# Side-chain substitutions in a minibinder against cystatin-B

Target, metazoan cystatin-B: MSGQMCGGLGEKKQATAETQKLIDSVRSAAETKAGQTFEKYEAISFKSQVVAGTNYFVKVDVGCDKYVHLRVYQPLPHTGQPAELSGIQLNKTADDEIEYF

Starting binder, 76 residues: SLPLTREGAKLTLETYRDYFREEENLENKINIRRLLREFMRMVERSDLSRRDRRELRRMYEEILREMEREIRRMMQ

Folding the sequences together gives this model.
């Protein structure tokens, strides 16, 4: 598999404006996979994994003390390809650690 | 996917440099260096002109030197 690598997730980091822009680009896909429209959609924190591009694992506040974790793949710039939602975990809490999935 | 362009390749080299700078873990930094080298091998095999490949190679070598310096520092 191209891009498979040794090493694990990076350290937890606080979300930035760039993090929010990334997850905004996959919001429609996230809502479809969740089967619901999110009332709130605010990136809180993330971990990343570089894999010839980057897998971002993002904690998102979706309101009412509920969170989701998104897995978003961002390809390298030379590919010209957009970010892609590759997974979602529902019913997370503020305290749930971001783990590989 | 789009054909490889000089501009796209430059952005990808810069992206690997940024990934490396932001990464704190030594093993992950070493893996990013490996990925940079793999990307540059692809550039060398591409349909880009000789002039463009030479420019990208110079940029790559500068980034690689930065990575090697930092990895060496962290291993001491």

The site spans the target's strand residues Val50, Thr54 and Tyr56, the loop from Val51 to Gly53, and the stretch from Leu76 to Gln81, with a flexible N-terminal region alongside. The binder meets it mainly with helices 1 and 2. All structures and binding outcomes here come from prediction, and none is measured.

## Helix 1 and the binder's loops

Round 1 tests Leu11→Arg, which probably makes no real difference to predicted affinity. Both side chains rest against target Pro77, arginine plausibly using its hydrocarbon stem in place of leucine. The starting design is kept.

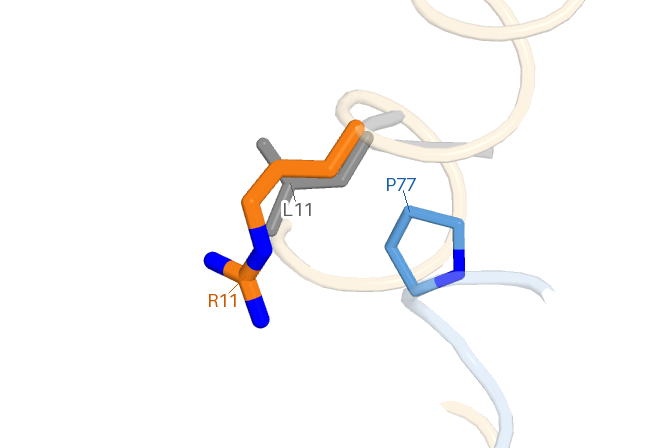
Leu11→Arg beside target Pro77, with the old side chain gray, the new one orange and the target blue. In every panel, a dashed line is a polar contact in that particular model; the description keeps to bonds found in a majority of the models.

In round 2, the Tyr19→Lys variant is predicted to bind more strongly than the starting design. Tyrosine packs against target Val50 and hydrogen bonds to Thr54, whereas lysine lies along both and hydrogen bonds to Tyr56. A flexible chain with a polar tip may suit this partly polar strand surface better than a rigid ring. Binder Leu2 also gains contact with target Gly80, and the variant becomes the best design so far.

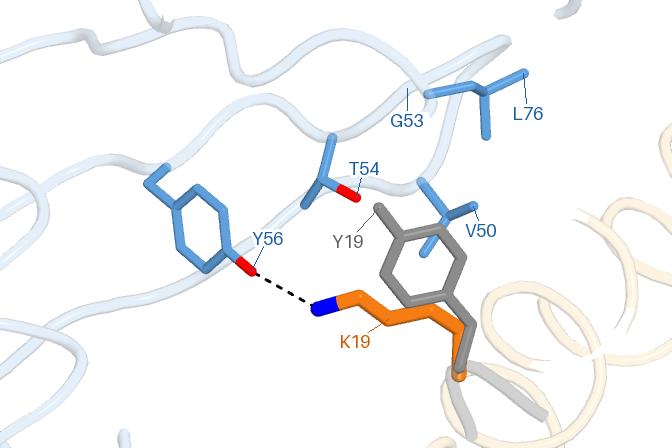
Tyr19→Lys with target Val50, Thr54 and Tyr56.

For predicted binding, Asp47→Asn in round 3 is neutral. Neither residue makes a lasting target contact from this loop, which may be why removing the charge matters little. Asp47 stays.

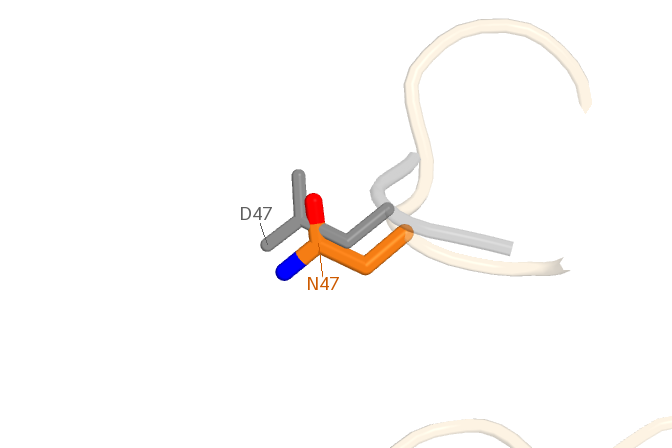
Asp47→Asn, with no target residue near enough to show.

Round 4 combines Leu11→Phe, Glu22→Leu and Glu24→Arg, probably at a large cost in predicted affinity, and is set aside. Phe11 still meets target Pro77, and Leu22 only grazes target Lys13. Arg24 keeps contact with target Glu11 while removing a like-charge pairing, which would ordinarily help. These contacts do not explain the loss.

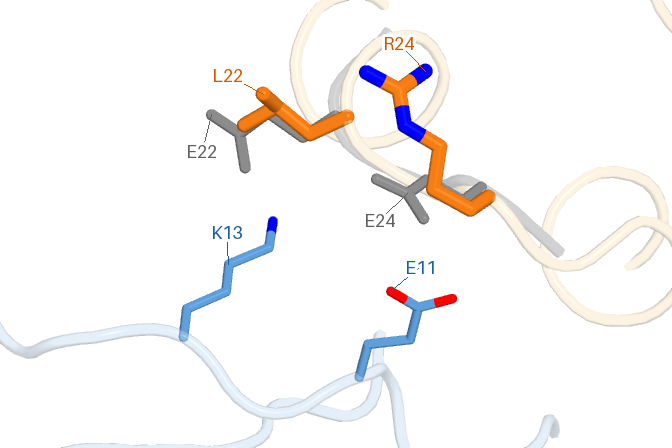
Glu24→Arg and Glu22→Leu near target Glu11 and Lys13.

## The faces toward target Val50, Lys13 and His78

In round 5, the variant with Tyr16→Leu, Lys19→Ile and Leu35→Val has much weaker modelled binding than the best design so far. Leu16 still reaches target Leu76, but Ile19 loses the hydrogen bond to Tyr56 and scarcely meets Val50 and Thr54, while Val35 only brushes Val50 and Val51. Shorter side chains may leave this patch underfilled, despite new helix 2 contacts near the target's N-terminus. No single substitution can be blamed, and none is kept.

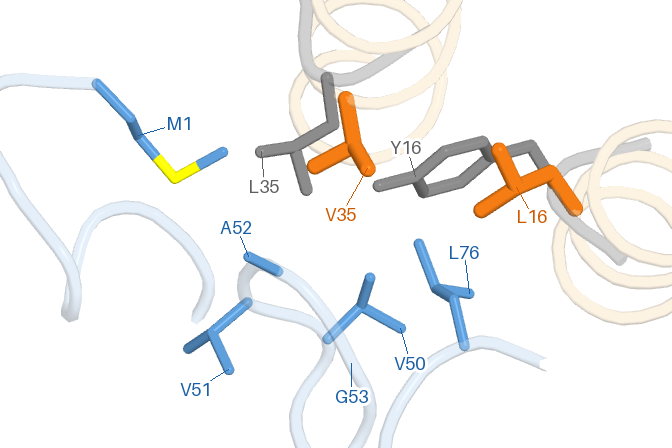
Leu35→Val and Tyr16→Leu around target Val50, Val51, Ala52 and Leu76.

Glu22→Ala, in round 6, is neutral for predicted binding and is not adopted. Glutamate only skims target Glu11 and Lys13, so its side chain appears dispensable. Alanine hydrogen bonds to Lys13 through its backbone, while binder Leu2 loses its contacts with target Thr79 and Gly80.

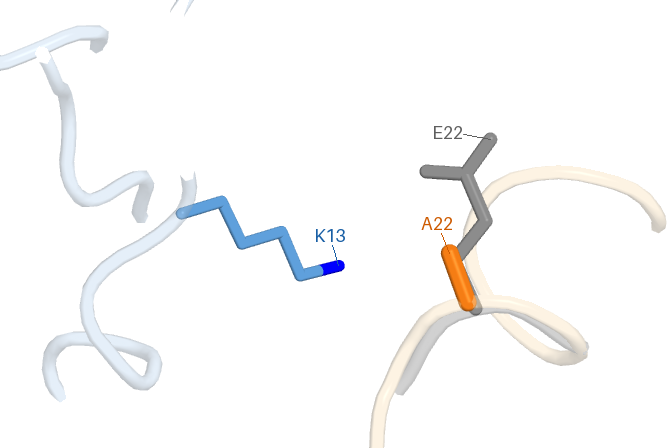
Glu22→Ala next to target Lys13.

Round 7 tests Thr12→Ala, a probable loss in predicted affinity. Threonine packs against target Leu76 and His78 and hydrogen bonds to both the backbone and side chain of His78. Alanine has no hydroxyl and only grazes Pro77 and His78. Losing the bonds and the packing together likely accounts for the result, and Thr12 stays.

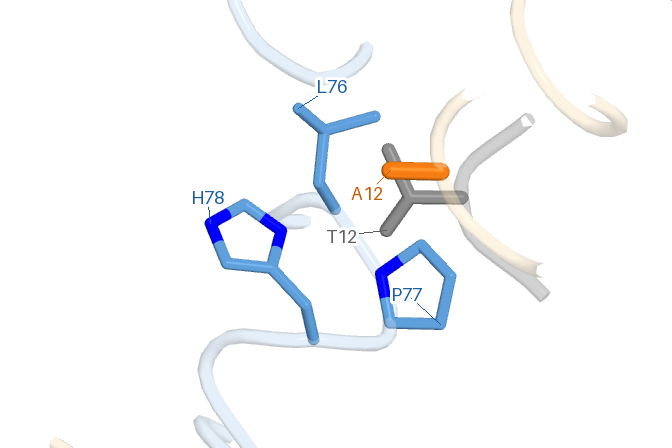
Thr12→Ala facing target Leu76, Pro77 and His78.

In round 8, the Leu2→Ser variant is expected to bind about as strongly as the best design so far, which is retained. Leucine has a backbone hydrogen bond with target Thr79 and packs against Gly80, whereas serine makes only slight contact with Thr79. These terminal contacts therefore seem to contribute little.

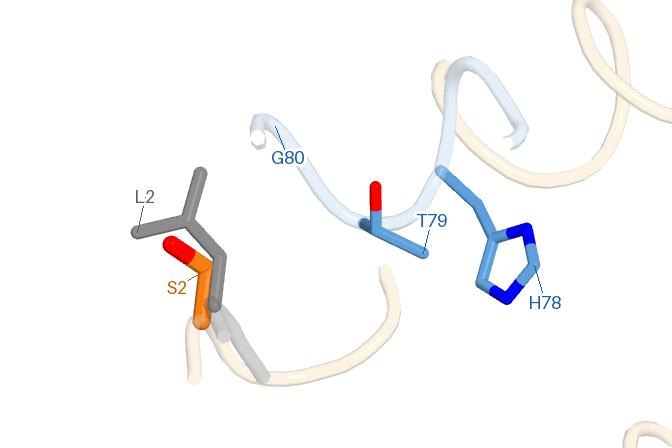
Leu2→Ser near target Thr79 and Gly80.

## Helix 2 and neighbouring positions

Round 9 joins Glu24→Asp, Ile32→Val and Phe39→Met, a set that is detrimental to predicted binding and is dropped. Asp24 remains close to the like charge of target Glu11, Val32 still meets Val50, and Met39 still meets His78. Smaller side chains may cover those partners less fully, but their effects cannot be separated.

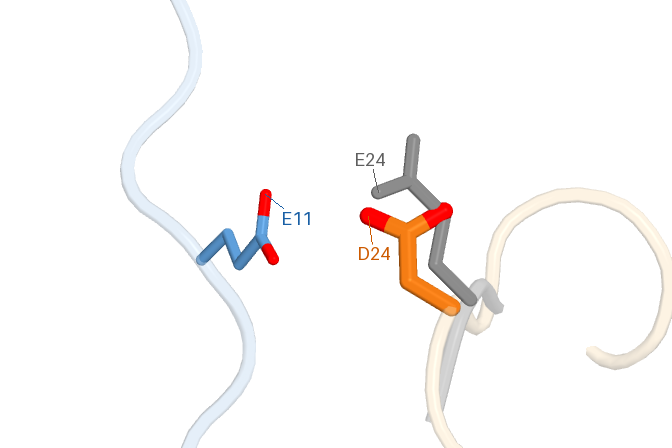
Glu24→Asp beside target Glu11.

Ile32→Tyr, in round 10, probably brings a large loss in predicted affinity. Tyrosine still contacts target Val50, but binder Lys19 loses that partner, and binder Asn28 shifts from target Gly8 to Val50. The bulky ring appears to rearrange packing where the compact, branched isoleucine fits. Ile32 is retained.

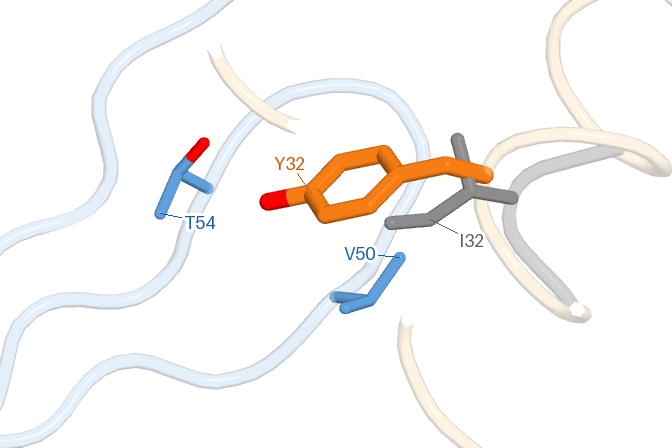
Ile32→Tyr with target Val50 and Thr54.

In round 11, the variant carrying Gly8→Ser, Ile32→Leu and Arg34→Ile is predicted to bind far more weakly, and is discarded. Beforehand, binder Gly8 grazes target His78, Ile32 packs against Val50, and Arg34 has no stable partner. The variant yields no reliable bound structure, so the cause remains open.

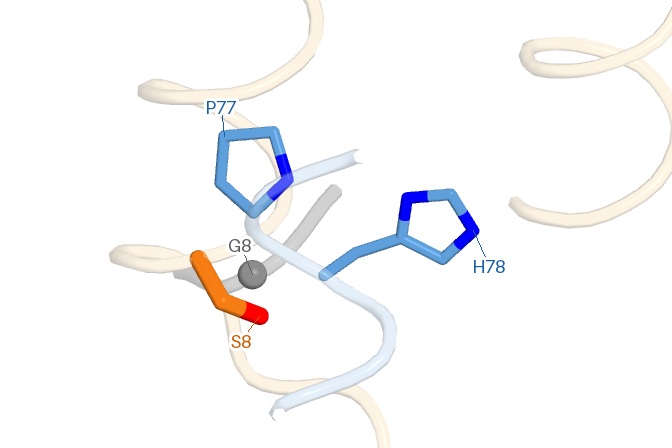
Binder Gly8→Ser near target Pro77 and His78.

## The faces toward target Leu76, Pro77 and Glu11

Round 12 tests Tyr16→Phe, which is detrimental to modelled binding. Both rings pack against target Leu76, and the only chemical difference is the hydroxyl. That group seems to matter, although it has no evident hydrogen bond to the target that would explain why. Tyr16 stays.

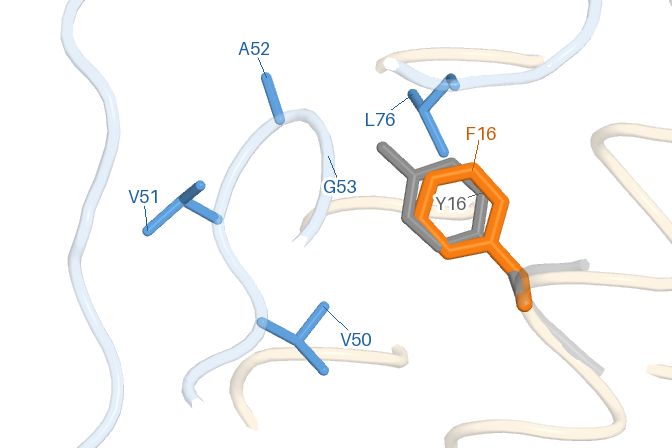
Tyr16→Phe beside target Leu76 and the Val50 to Gly53 segment.

Tyr16→Arg, in round 13, probably causes a large drop in predicted affinity and is rejected. No dependable placement of the binder emerges. Tyrosine packs against target Leu76, and a flexible, charged side chain is plausibly a poor replacement on this nonpolar surface.

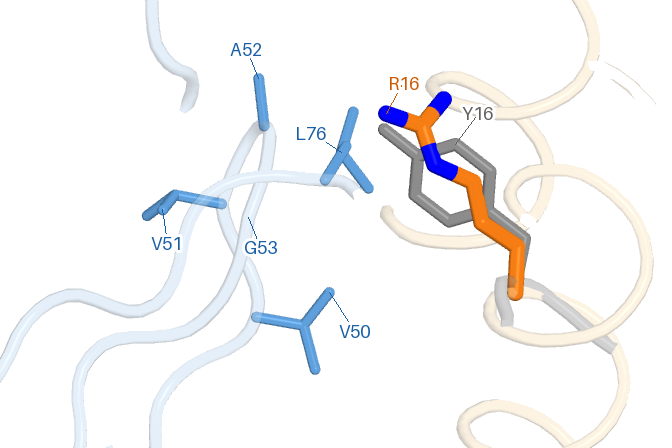
Tyr16→Arg laid onto the earlier design's pose, near target Val50, Ala52 and Leu76.

In round 14, the Leu11→Phe variant has weaker predicted binding than the best design so far and is not kept. Phenylalanine maintains contact with target Pro77, while binder Leu2 loses Gly80. Since arginine is tolerated here, the ring's rigidity is a likelier problem than size alone. This substitution may also account for part of the loss in round 4.

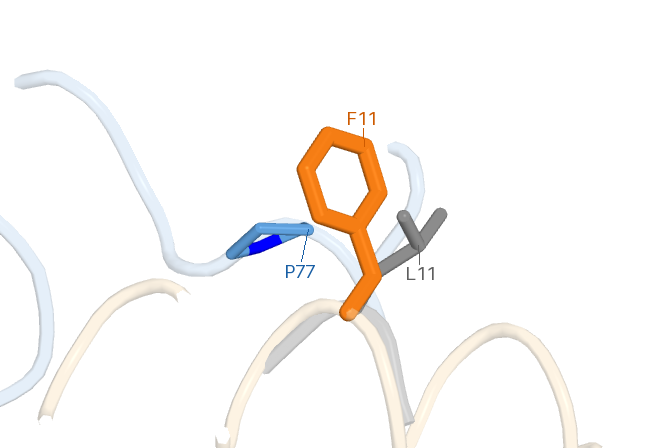
Leu11→Phe against target Pro77.

Round 15 combines Gly8→Lys, Glu24→Asp and Arg34→Met, which together are strongly detrimental to predicted binding and are set aside. Lys8 now packs against target His78, Asp24 loses contact with Glu11, and position 34 remains without a partner. Binder Leu2 and Asn28 also lose their contacts. The added bulk at position 8 may displace the binder, though it is not tested alone.

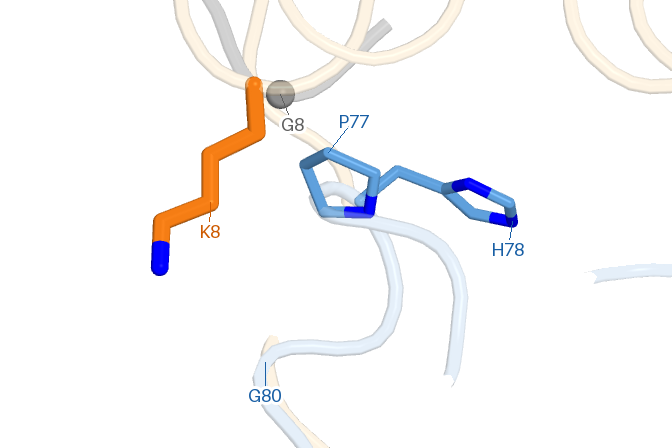
Binder Gly8→Lys with target Pro77, His78 and Gly80.

Round 16 tests Glu23→Lys, Phe39→Tyr and Met42→Asn, probably a large loss in predicted affinity, and none is adopted. The complex cannot be modelled with confidence. Lys23 would remove a like-charge pairing with target Glu11, but Phe39 and Met42 both pack against His78, and making them more polar may outweigh any benefit.

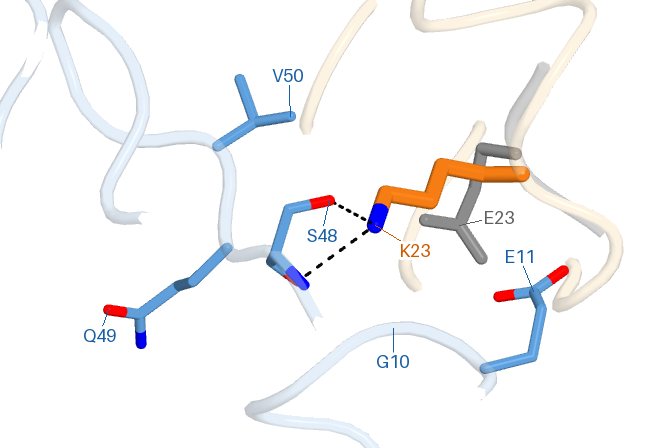
Glu23→Lys near target Gly10, Glu11 and Val50.

## Around target Pro77 and His78

In round 17, the variant with Glu14→Arg, Thr15→His and Ser46→Asp has stronger predicted binding and becomes the best design so far. His15 packs against target Pro77, as threonine does, and its ring may offer a broader surface. Binder Leu11 largely withdraws from Pro77, while Leu2 gains packing against Thr79. Positions 14 and 46 have no lasting target contact but both change charge, so the gain belongs to the set as a whole.

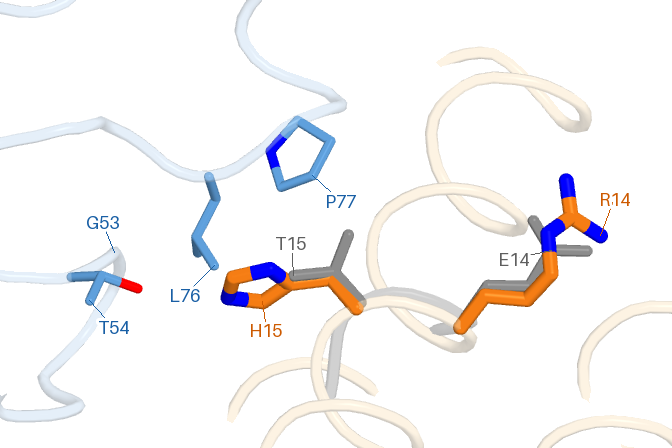
Thr15→His and Glu14→Arg near target Leu76 and Pro77.

Round 18 joins Glu22→Ala, Ile32→Leu and Phe39→Tyr, a combination that is strongly detrimental to predicted binding and is dropped. Ala22 grazes target Lys13, Leu32 keeps Val50, and Tyr39 adds a hydrogen bond to His78, but the binder's N-terminus loses packing against Thr79 and Gly80. Because Glu22→Ala alone is neutral in the earlier background, the helix 2 substitutions are the likelier cause.

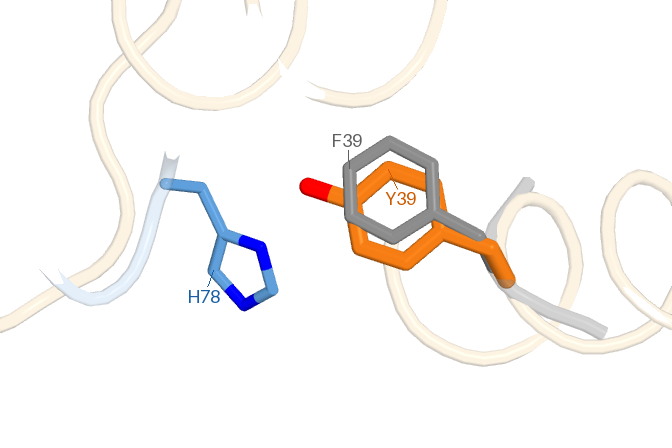
Phe39→Tyr beside target His78.

Round 19 tests Leu11→Arg on the best design so far, a probable gain in predicted affinity, and the substitution is kept. Leucine here only brushes target Pro77, and arginine lightly touches Pro77 and His78, too small a change to explain the gain. The same substitution is neutral in round 1, so its value appears to depend on context, perhaps on the neighbouring Arg14 and His15.

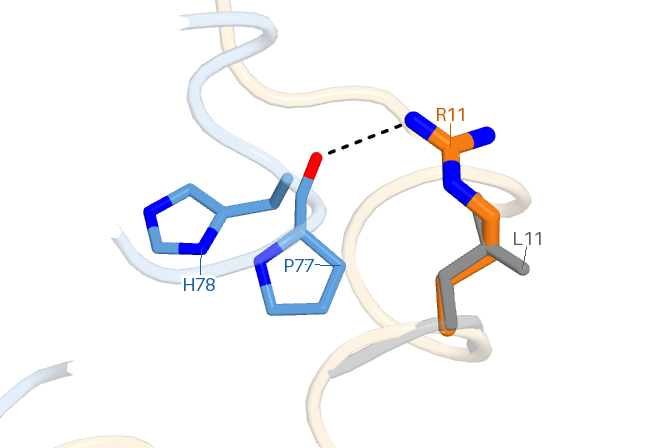
Leu11→Arg near target Pro77 and His78.

## What the predictions favor

The best design overall carries Leu11→Arg, Glu14→Arg, Thr15→His, Tyr19→Lys and Ser46→Asp. It has a confidently modelled interface and is predicted to bind far better than the starting design.

Final sequence: SLPLTREGAKRTLRHYRDKFREEENLENKINIRRLLREFMRMVERDDLSRRDRRELRRMYEEILREMEREIRRMMQ

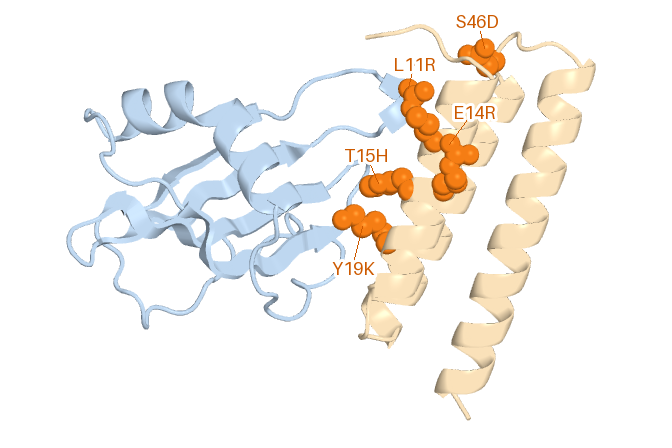
The final complex, with the target pale blue, the binder pale orange and side chains that differ from the start as orange spheres.

The predictions favor a binder that covers two patches. Around target Leu76, Pro77 and His78, they favor threonine at binder position 12 for hydrogen bonding and packing, and tyrosine at 16, where even phenylalanine falls short. Nonpolar Leu4, Phe39 and Met42 surround His78. His15 and Arg11 suit the Pro77 edge, although histidine is tested only in combination and arginine helps only in the later background.

Around target Val50, they favor lysine at binder position 19, long enough to cross Thr54 and hydrogen bond to Tyr56, with aliphatic Ile32 and Leu35 alongside. Binder Asn28 and Asn31 add hydrogen bonds to the target's backbone. Positions 2, 22 and 47 tolerate the single substitutions tried.

The predictions disfavor alanine at 12, arginine at 16, phenylalanine at 11 and tyrosine at 32. Grouped substitutions also suggest avoiding larger residues at binder Gly8, shorter ones at 19 and 35, and polar ones at 39 and 42. An added hydrogen bond or a relieved charge repulsion does not rescue the variants that also alter these packing positions.